A phenylalanine set between a glutamate and a valine on one strand marks the site considered here. The site belongs to a bacterial OmpA-like domain-containing protein, and its partner is a minibinder of 71 residues.

Target sequence: MMLAAQAVHFDYDSAEVRPTDTVRMELVARYLNAQPTFYLLVEGHCDERGTEQYNLTLGQRRAQSVRDALMKFGISPERVQTISYGEKVPVIASSDEVSYEENRRGEFVVYRPTEATSPAPTPVIVP

Starting binder: MMQVLTPEKIEELLEFFLEQVRKGNPQSPENLRFFRALIIELNGGRAAGDDTSAEAVERYARAVLAKRAAQ

Predicted structure:
């Protein structure tokens, strides 16, 4: 049975996946295992405190930590794309602690990859 | 329910990419390949070109976004 996962959240200035999010990470991994053609995009986000460059890096570390956690549940790393938004895409654009908590997050987007880097109809010669 | 990659989500990702390039922020080869794949998807599966340099992917992203805005 698959459960929906909207986001995982992070403590201030931390890229560590919270132990309370482990169940959510396992559910995401089970979903990907049940859908072997699906890939996952993990989007890292930060609250606004700090410089844009610092938050781009922190968001990337957050997304990588989520990817690493999924690998522990057997997901191949090539199935997980990461990107950081830093502070630029808040859920709540307010400067209070509730908003900061909601914005410190990793979000999940599922997709099926296309043959985007090669012409689709060209046959691949296999020995 | 997890989010699904929609054309609107692709536009958001490409606009963010263009902002990062404008600011001079580096883009990994994996990310450039991913953004190029998103451009192709938004362009109905048609290749924008075979160059995966940041400059080429920037040109492809601007072109596909401009085309969609005119629709």

All structures and binding effects here are computed, and only experiments could confirm them. Each trial makes replacements in the template, the best design so far, and is judged against it.

How would you describe the impact of F16L on binding? Strongly negative, by prediction. Phe16, in the binder's first helix, lies against the target's Ser84, Tyr85 and Lys88. With leucine, the binder cannot be placed reliably. Leucine is still hydrophobic, so this patch may need the broad, flat face of a ring. The starting design remains the template.

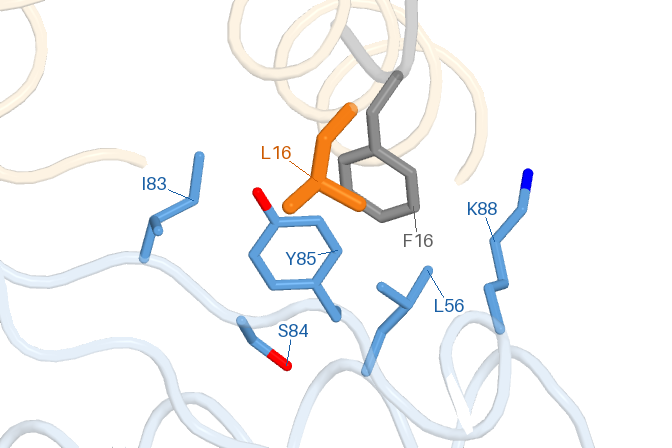
F16L near the target's Ser84, Tyr85 and Lys88, with the old side chain in gray, the new one in orange and target residues in blue. The close-ups each come from a single predicted structure, whose polar contacts are dashed; the description keeps to bonds found in a majority of the models.

Should L5V, L13V and F16Y together help binding, harm it or leave it alone? Binding is predicted to worsen sharply, and the template stays. Leu5, in the binder's opening loop, rests on the target's Val109 and Tyr111 and bonds backbone to backbone with Val110. Binder Leu13, in the first helix, meets the target's Leu41 and Tyr85. Shortening both leucines could leave gaps, while tyrosine adds a hydroxyl to Phe16's ring. No dependable complex emerges, and the causes cannot be separated.

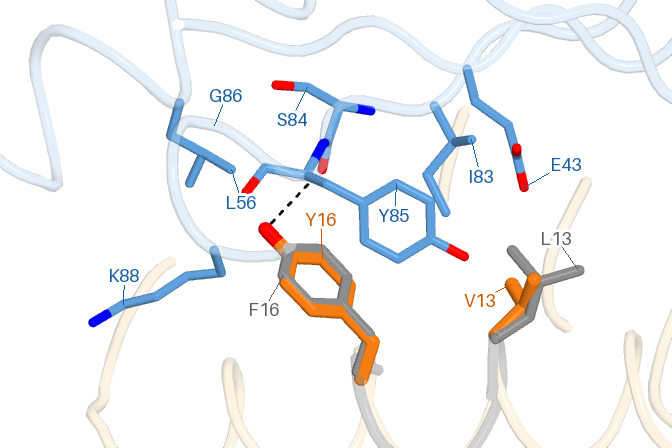
F16Y and L13V near the target's Glu43, Ser84, Tyr85 and Lys88.

How does predicted affinity respond to F16E? It falls steeply, so the replacement is dropped. Glutamate might in principle pair with the target's Lys88, but the binder's position becomes uncertain. A charged group probably cannot stand in for the ring's nonpolar contact with the target's Ser84 and Tyr85.

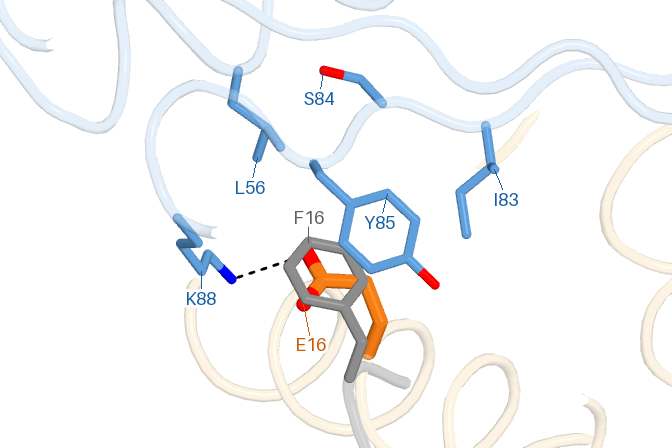
F16E beside the target's Ser84, Tyr85 and Lys88.

What is the expected outcome of Q3F with F34V, relative to the template? Binding is likely impaired, and neither is kept. Gln3, in the binder's opening loop, hydrogen-bonds to the target's Glu107, touches Val109 and pairs its backbone with Phe108 and Val110. Binder Phe34, in the second helix, covers the target's Leu41, Gln81 and Tyr111. One replacement removes a polar amide and the other shrinks a hydrophobic surface. Either could explain why no clear arrangement is found.

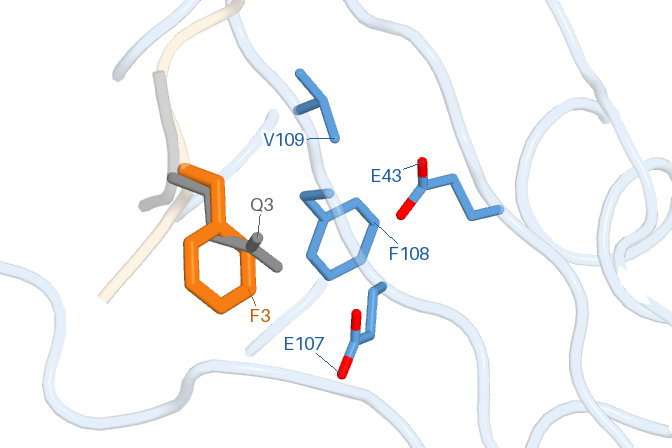
Q3F near the target's Glu43, Glu107, Phe108 and Val109.

Would M1H, Q3F and L13W tighten or loosen the grip on the target? Loosen it greatly, the prediction says, so the template is unchanged. Binder Met1 has a backbone hydrogen bond to the target's Gln6, which histidine could in principle retain. Gln3 again loses its amide, and tryptophan may crowd the space Leu13 fills against the target's Leu41 and Tyr85. The model is too uncertain to single out a cause.

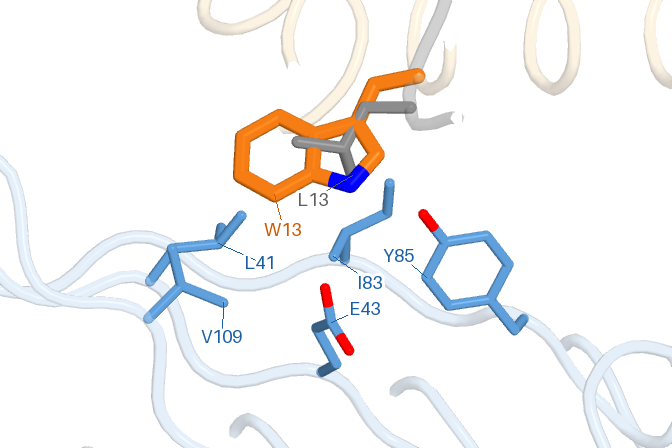
L13W among the target's Leu41, Glu43, Ile83, Tyr85 and Val109.

What impact is A37S likely to have on binding? A positive one, by prediction, and this design becomes the template. Position 37 lies in the binder's second helix, and in this comparison neither alanine nor serine contacts the target consistently. Serine adds a small hydroxyl, but the contacts do not explain the gain.

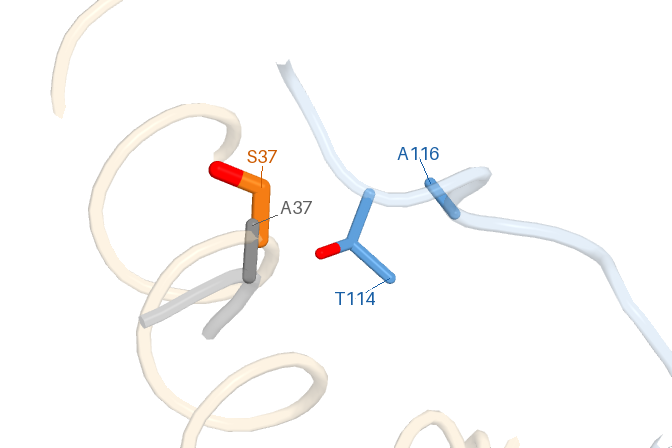
A37S near the target's Thr114 and Ala116.

Should M2K with Q3R help binding, harm it or make no difference? Binding is predicted to suffer badly, and both are discarded. Met2, in the binder's opening loop, nestles among the target's Val28, Tyr31, Phe108 and Val110, a nonpolar setting where lysine's charge would probably be costly. Arginine could conceivably pair with the target's Glu107, but it is longer than the glutamine it replaces. Together they leave the binder without a well-defined position.

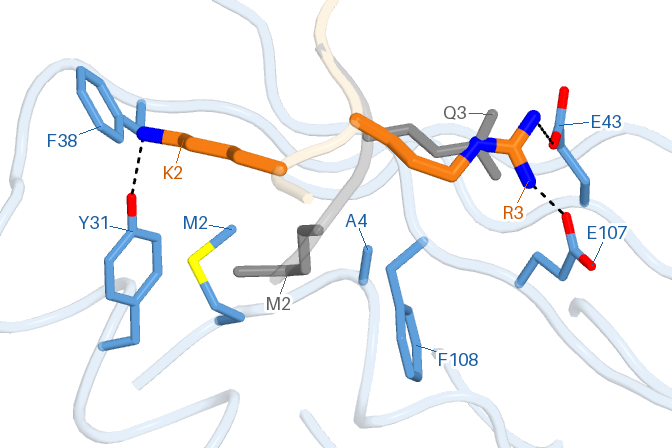
Q3R and M2K near the target's Tyr31, Glu43, Glu107 and Phe108.

What change in predicted affinity follows from E15N, E19D and T52V? It rises, and all three join the template. Binder positions 15 and 19 are in the first helix and 52 is in a loop, and none has a lasting contact with the target before or after. The set removes one negative charge, shortens an acidic side chain and swaps a hydroxyl for a methyl. Any benefit appears indirect and cannot be credited to one replacement.

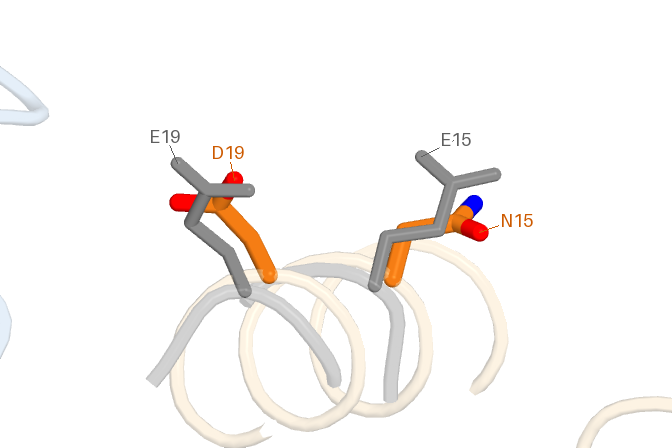
E19D and E15N, with no target residue close enough to be drawn.

How are E30F, R36E and I40E expected to compare with the template? Binding is likely weaker, so they are set aside. All lie in the binder's second helix. Glu30 only grazes the target's Arg67 and Gln81, whereas Phe30 leans on Ala120 and Thr122 in the target's tail. Position 36 stays out of contact, and position 40 trades a faint touch on the target's Thr114 and Glu115 for one on Thr117. Binder Phe35 gains the target's Ile83, but Phe34 loses Tyr111. The new contacts seem not to repay that loss or the added negative charge.

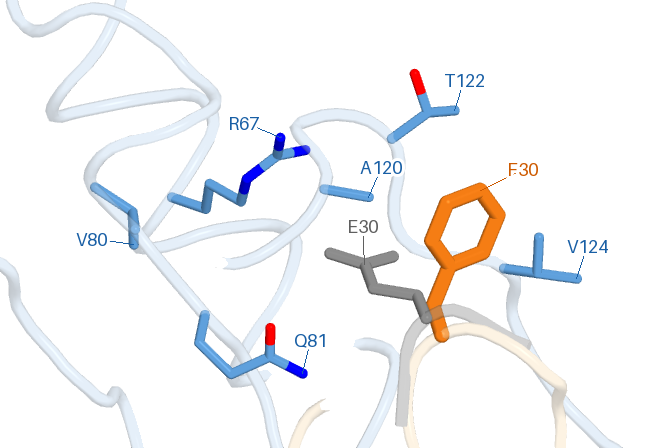
E30F with the target's Arg67, Gln81, Ala120 and Thr122.

Would E12K with E41P tighten or loosen the hold? Tighten it, according to the prediction, and both are carried forward. Glu12, in the binder's first helix, sits close to the like charge of the target's Glu43. Lysine removes that pairing without forming a stable contact of its own. In the second helix, binder Glu41 rests against the target's Thr114, which proline merely brushes. Relief of repulsion is a plausible explanation, though neither replacement is tried alone.

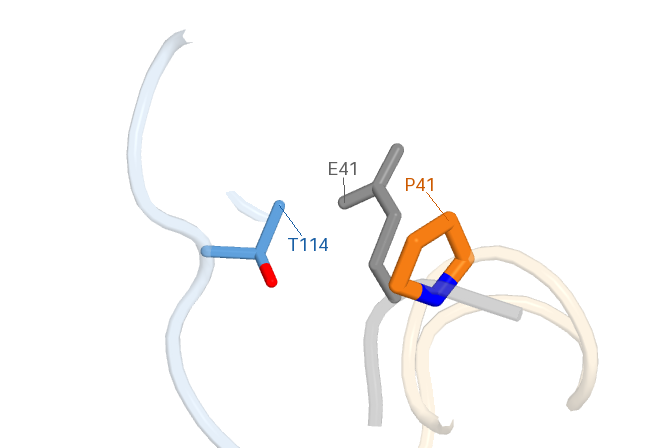
E41P beside the target's Thr114.

How would you rate the impact of R46K on binding? Negligible, most likely, and the template keeps arginine. This binder loop position makes no regular contact with the target as either residue, and the positive charge is preserved, which fits the unchanged prediction.

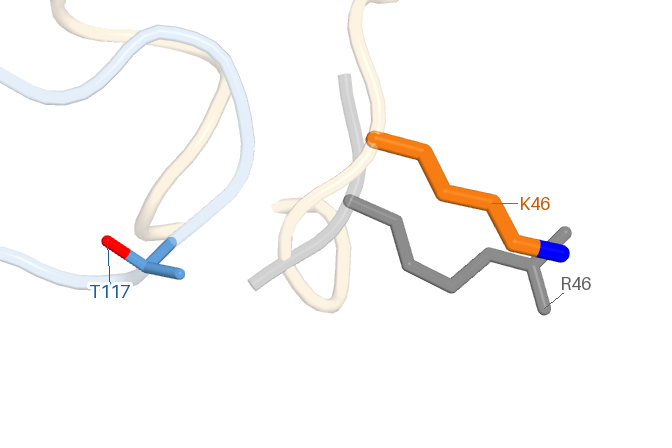
R46K near the target's Thr117.

Should Q3M with F16W strengthen binding, weaken it or leave it be? It is predicted to weaken, and the pair is dropped. Binder Trp16 retains contact with the target's Tyr85, reaches Lys88 and hydrogen-bonds to the backbone of Ser84. Binder Met3, however, touches the target's Ala4 and gives up glutamine's links to Glu107, Phe108, Val109 and Val110. Those losses may outweigh anything the larger ring offers, leaving tryptophan's own effect unresolved.

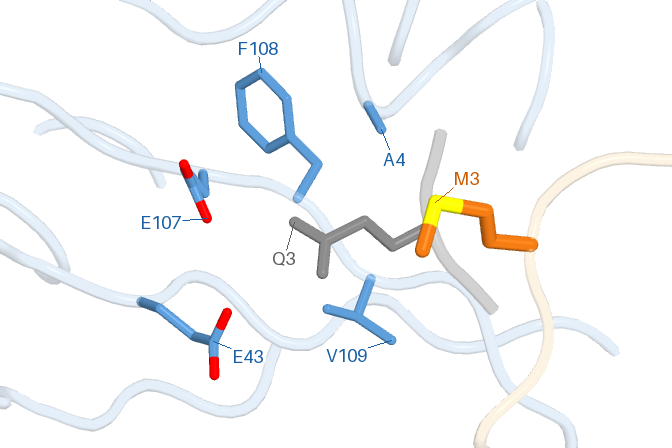
Q3M with the target's Ala4, Glu107, Phe108 and Val109.

What happens to predicted affinity with M2R, E30Q and F34Y? It drops a long way, and the template stands. Arginine puts a charge where binder Met2 occupies the target's nonpolar pocket. Binder Glu30 forms a salt bridge with the target's Arg67 in the current template, which neutral glutamine cannot do. Tyrosine adds a hydroxyl where binder Phe34 meets the target's Leu41, Gln81, Ile83 and Tyr111. With no trustworthy complex to inspect, all three remain suspects.

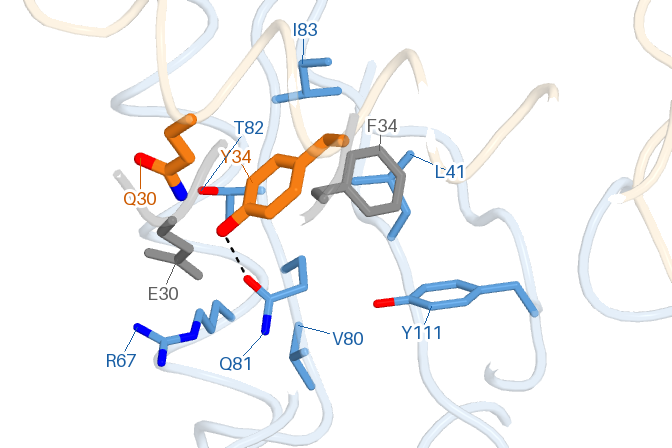
F34Y and E30Q near the target's Leu41, Arg67, Gln81, Ile83 and Tyr111.

What binding outcome is expected from F16Y, F34W and R46S? It is likely much poorer than the template's, so none is kept. Binder Tyr16 stays against the target's Ser84 and Tyr85 and adds a hydrogen bond to Ser84's backbone. Binder Trp34 keeps the target's Leu41 and Gln81, but loses Ile83 and meets Tyr111 through a hydrogen bond instead of packing. Position 46 remains out of contact, while binder Gln20 leaves the target's Leu56. The added hydrogen bonds apparently fail to make up for a poorer fit.

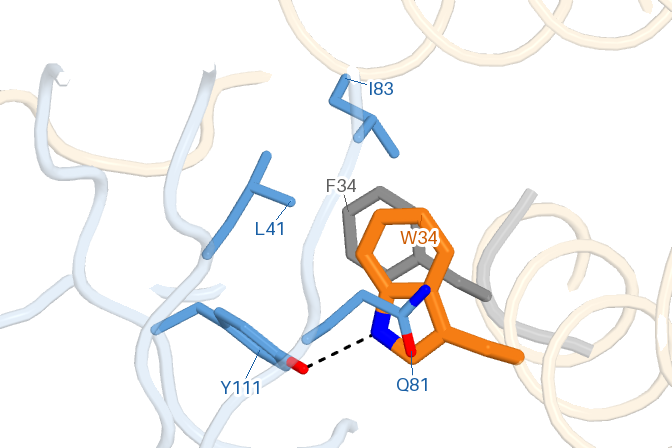
F34W among the target's Leu41, Gln81, Ile83 and Tyr111.

Would M2G with S37A tighten or loosen the grip? The prediction is a looser one, and both are rejected. Glycine has no side chain to fill binder Met2's place among the target's Ala5, Val28, Tyr31, Phe108 and Val110, and only skims Phe108 and Val126. Binder Ser37 has a backbone hydrogen bond to the target's Thr114 in this template, which disappears with alanine. Both losses may contribute, and the second fits serine's earlier advantage.

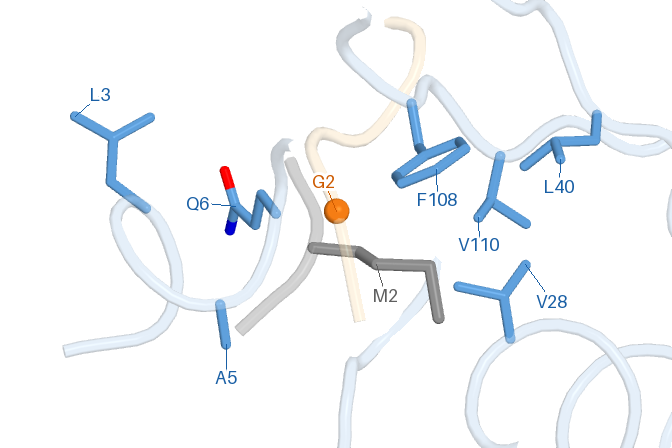
M2G with the target's Ala5, Val28, Phe108 and Val110.

How would you describe the impact of E30D with I40R? Strongly negative for predicted binding, so the template stays. Binder Asp30 keeps the charge but loses the salt bridge to the target's Arg67, perhaps for lack of reach. Binder Arg40 gives up isoleucine's contact with the target's Thr114, Glu115 and Ala116. The whole binder shifts: Leu13 moves from the target's Leu41 to Tyr85, Asn31 loses its hydrogen bond to Gln81, and Phe34 leaves Tyr111. New contacts from binder Phe16 to Lys88 and binder Leu38 to Tyr111 do not appear to compensate.

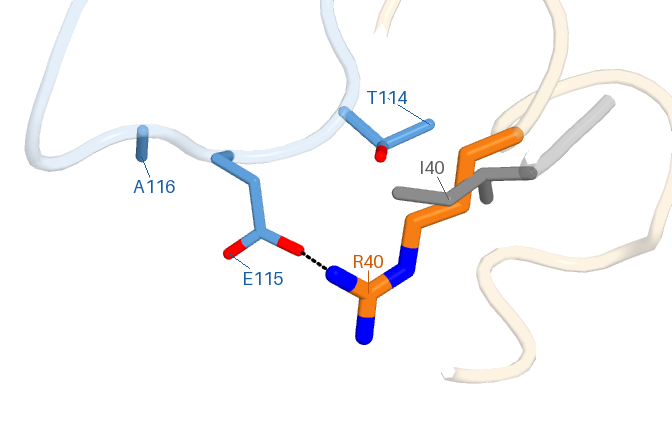
I40R near the target's Thr114, Glu115 and Ala116.

Should Q3I help binding, harm it or leave it alone? Binding is predicted to worsen, and glutamine is retained. Isoleucine touches the target's Ala4 but loses the hydrogen bond to Glu107, the contact with Val109 and the backbone pairing with Phe108 and Val110. The binder shifts, and its Leu5 also loses a backbone bond to Val110. This suggests that glutamine helps align the whole loop along the target's strand.

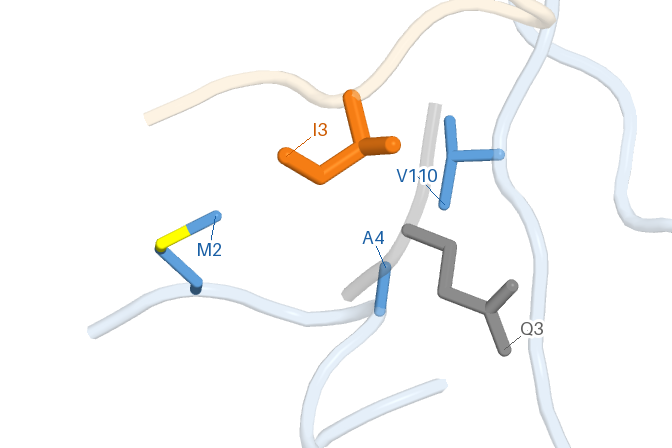
Q3I, with the old binder laid onto the new pose, near the target's Met2, Ala4 and Val110.

How does M2I change predicted affinity? It falls, and methionine stays. Binder Ile2 still meets the target's Tyr31, Phe108 and Val110, but no longer reaches Ala5 or Val28. Being hydrophobic seems insufficient here, since methionine's longer, flexible chain probably fills the pocket better than a branched one.

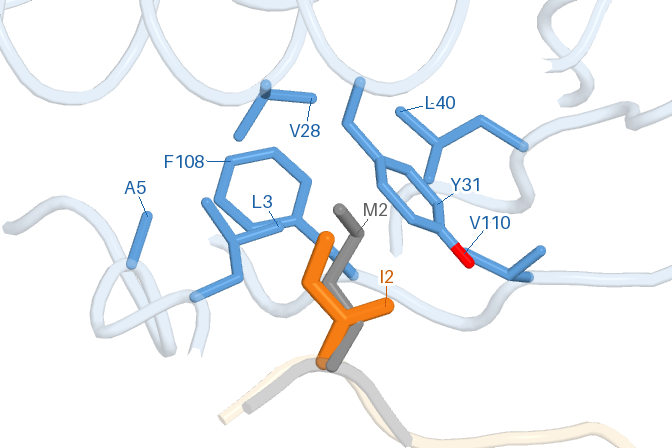
M2I among the target's Ala5, Val28, Tyr31, Phe108 and Val110.

The best design overall carries E12K, E15N, E19D, A37S, E41P and T52V. It is predicted to bind far better than the starting design, and its interface is modelled with confidence.

Final binder: MMQVLTPEKIEKLLNFFLDQVRKGNPQSPENLRFFRSLIIPLNGGRAAGDDVSAEAVERYARAVLAKRAAQ

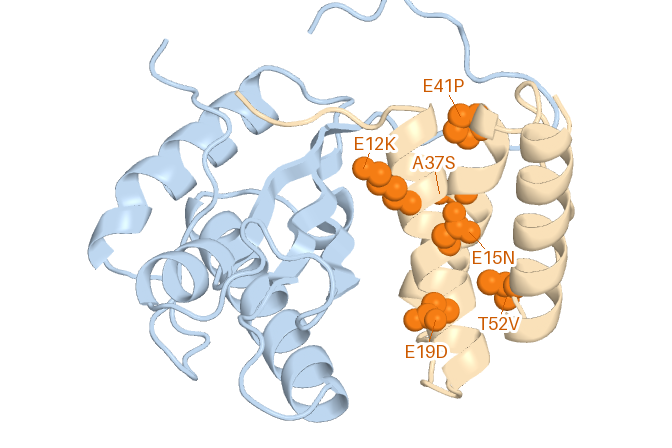
The whole final complex, with the target in pale blue, the binder in pale orange and side chains that differ from the start as orange spheres.

The predictions favor a binder whose opening loop lies along the target's strand from Glu107 to Tyr111. That calls for a long, flexible nonpolar side chain at binder position 2, glutamine at 3 to bond with Glu107, and phenylalanine at 16 against the target's Ser84 and Tyr85. Single replacements support each of these choices.

Combined replacements suggest, less firmly, keeping binder Leu5, Leu13 and Phe34 over the surface around the target's Leu41, Val109 and Tyr111, Glu30 within reach of Arg67, and Ile40 against the loop from Thr114 to Ala116. Binder Lys9 and Lys23 form salt bridges with the target's Glu43 and Glu52, and binder Asn31 bonds to Gln81, though none of these is varied.

The predicted gains come from the margins, with serine at binder position 37 and sets of replacements that reduce negative charge, including the acid near the target's Glu43. What the predictions discourage is putting charge into the nonpolar sites, shrinking or enlarging the side chains that fill them, and disturbing the backbone pairing of the opening loop.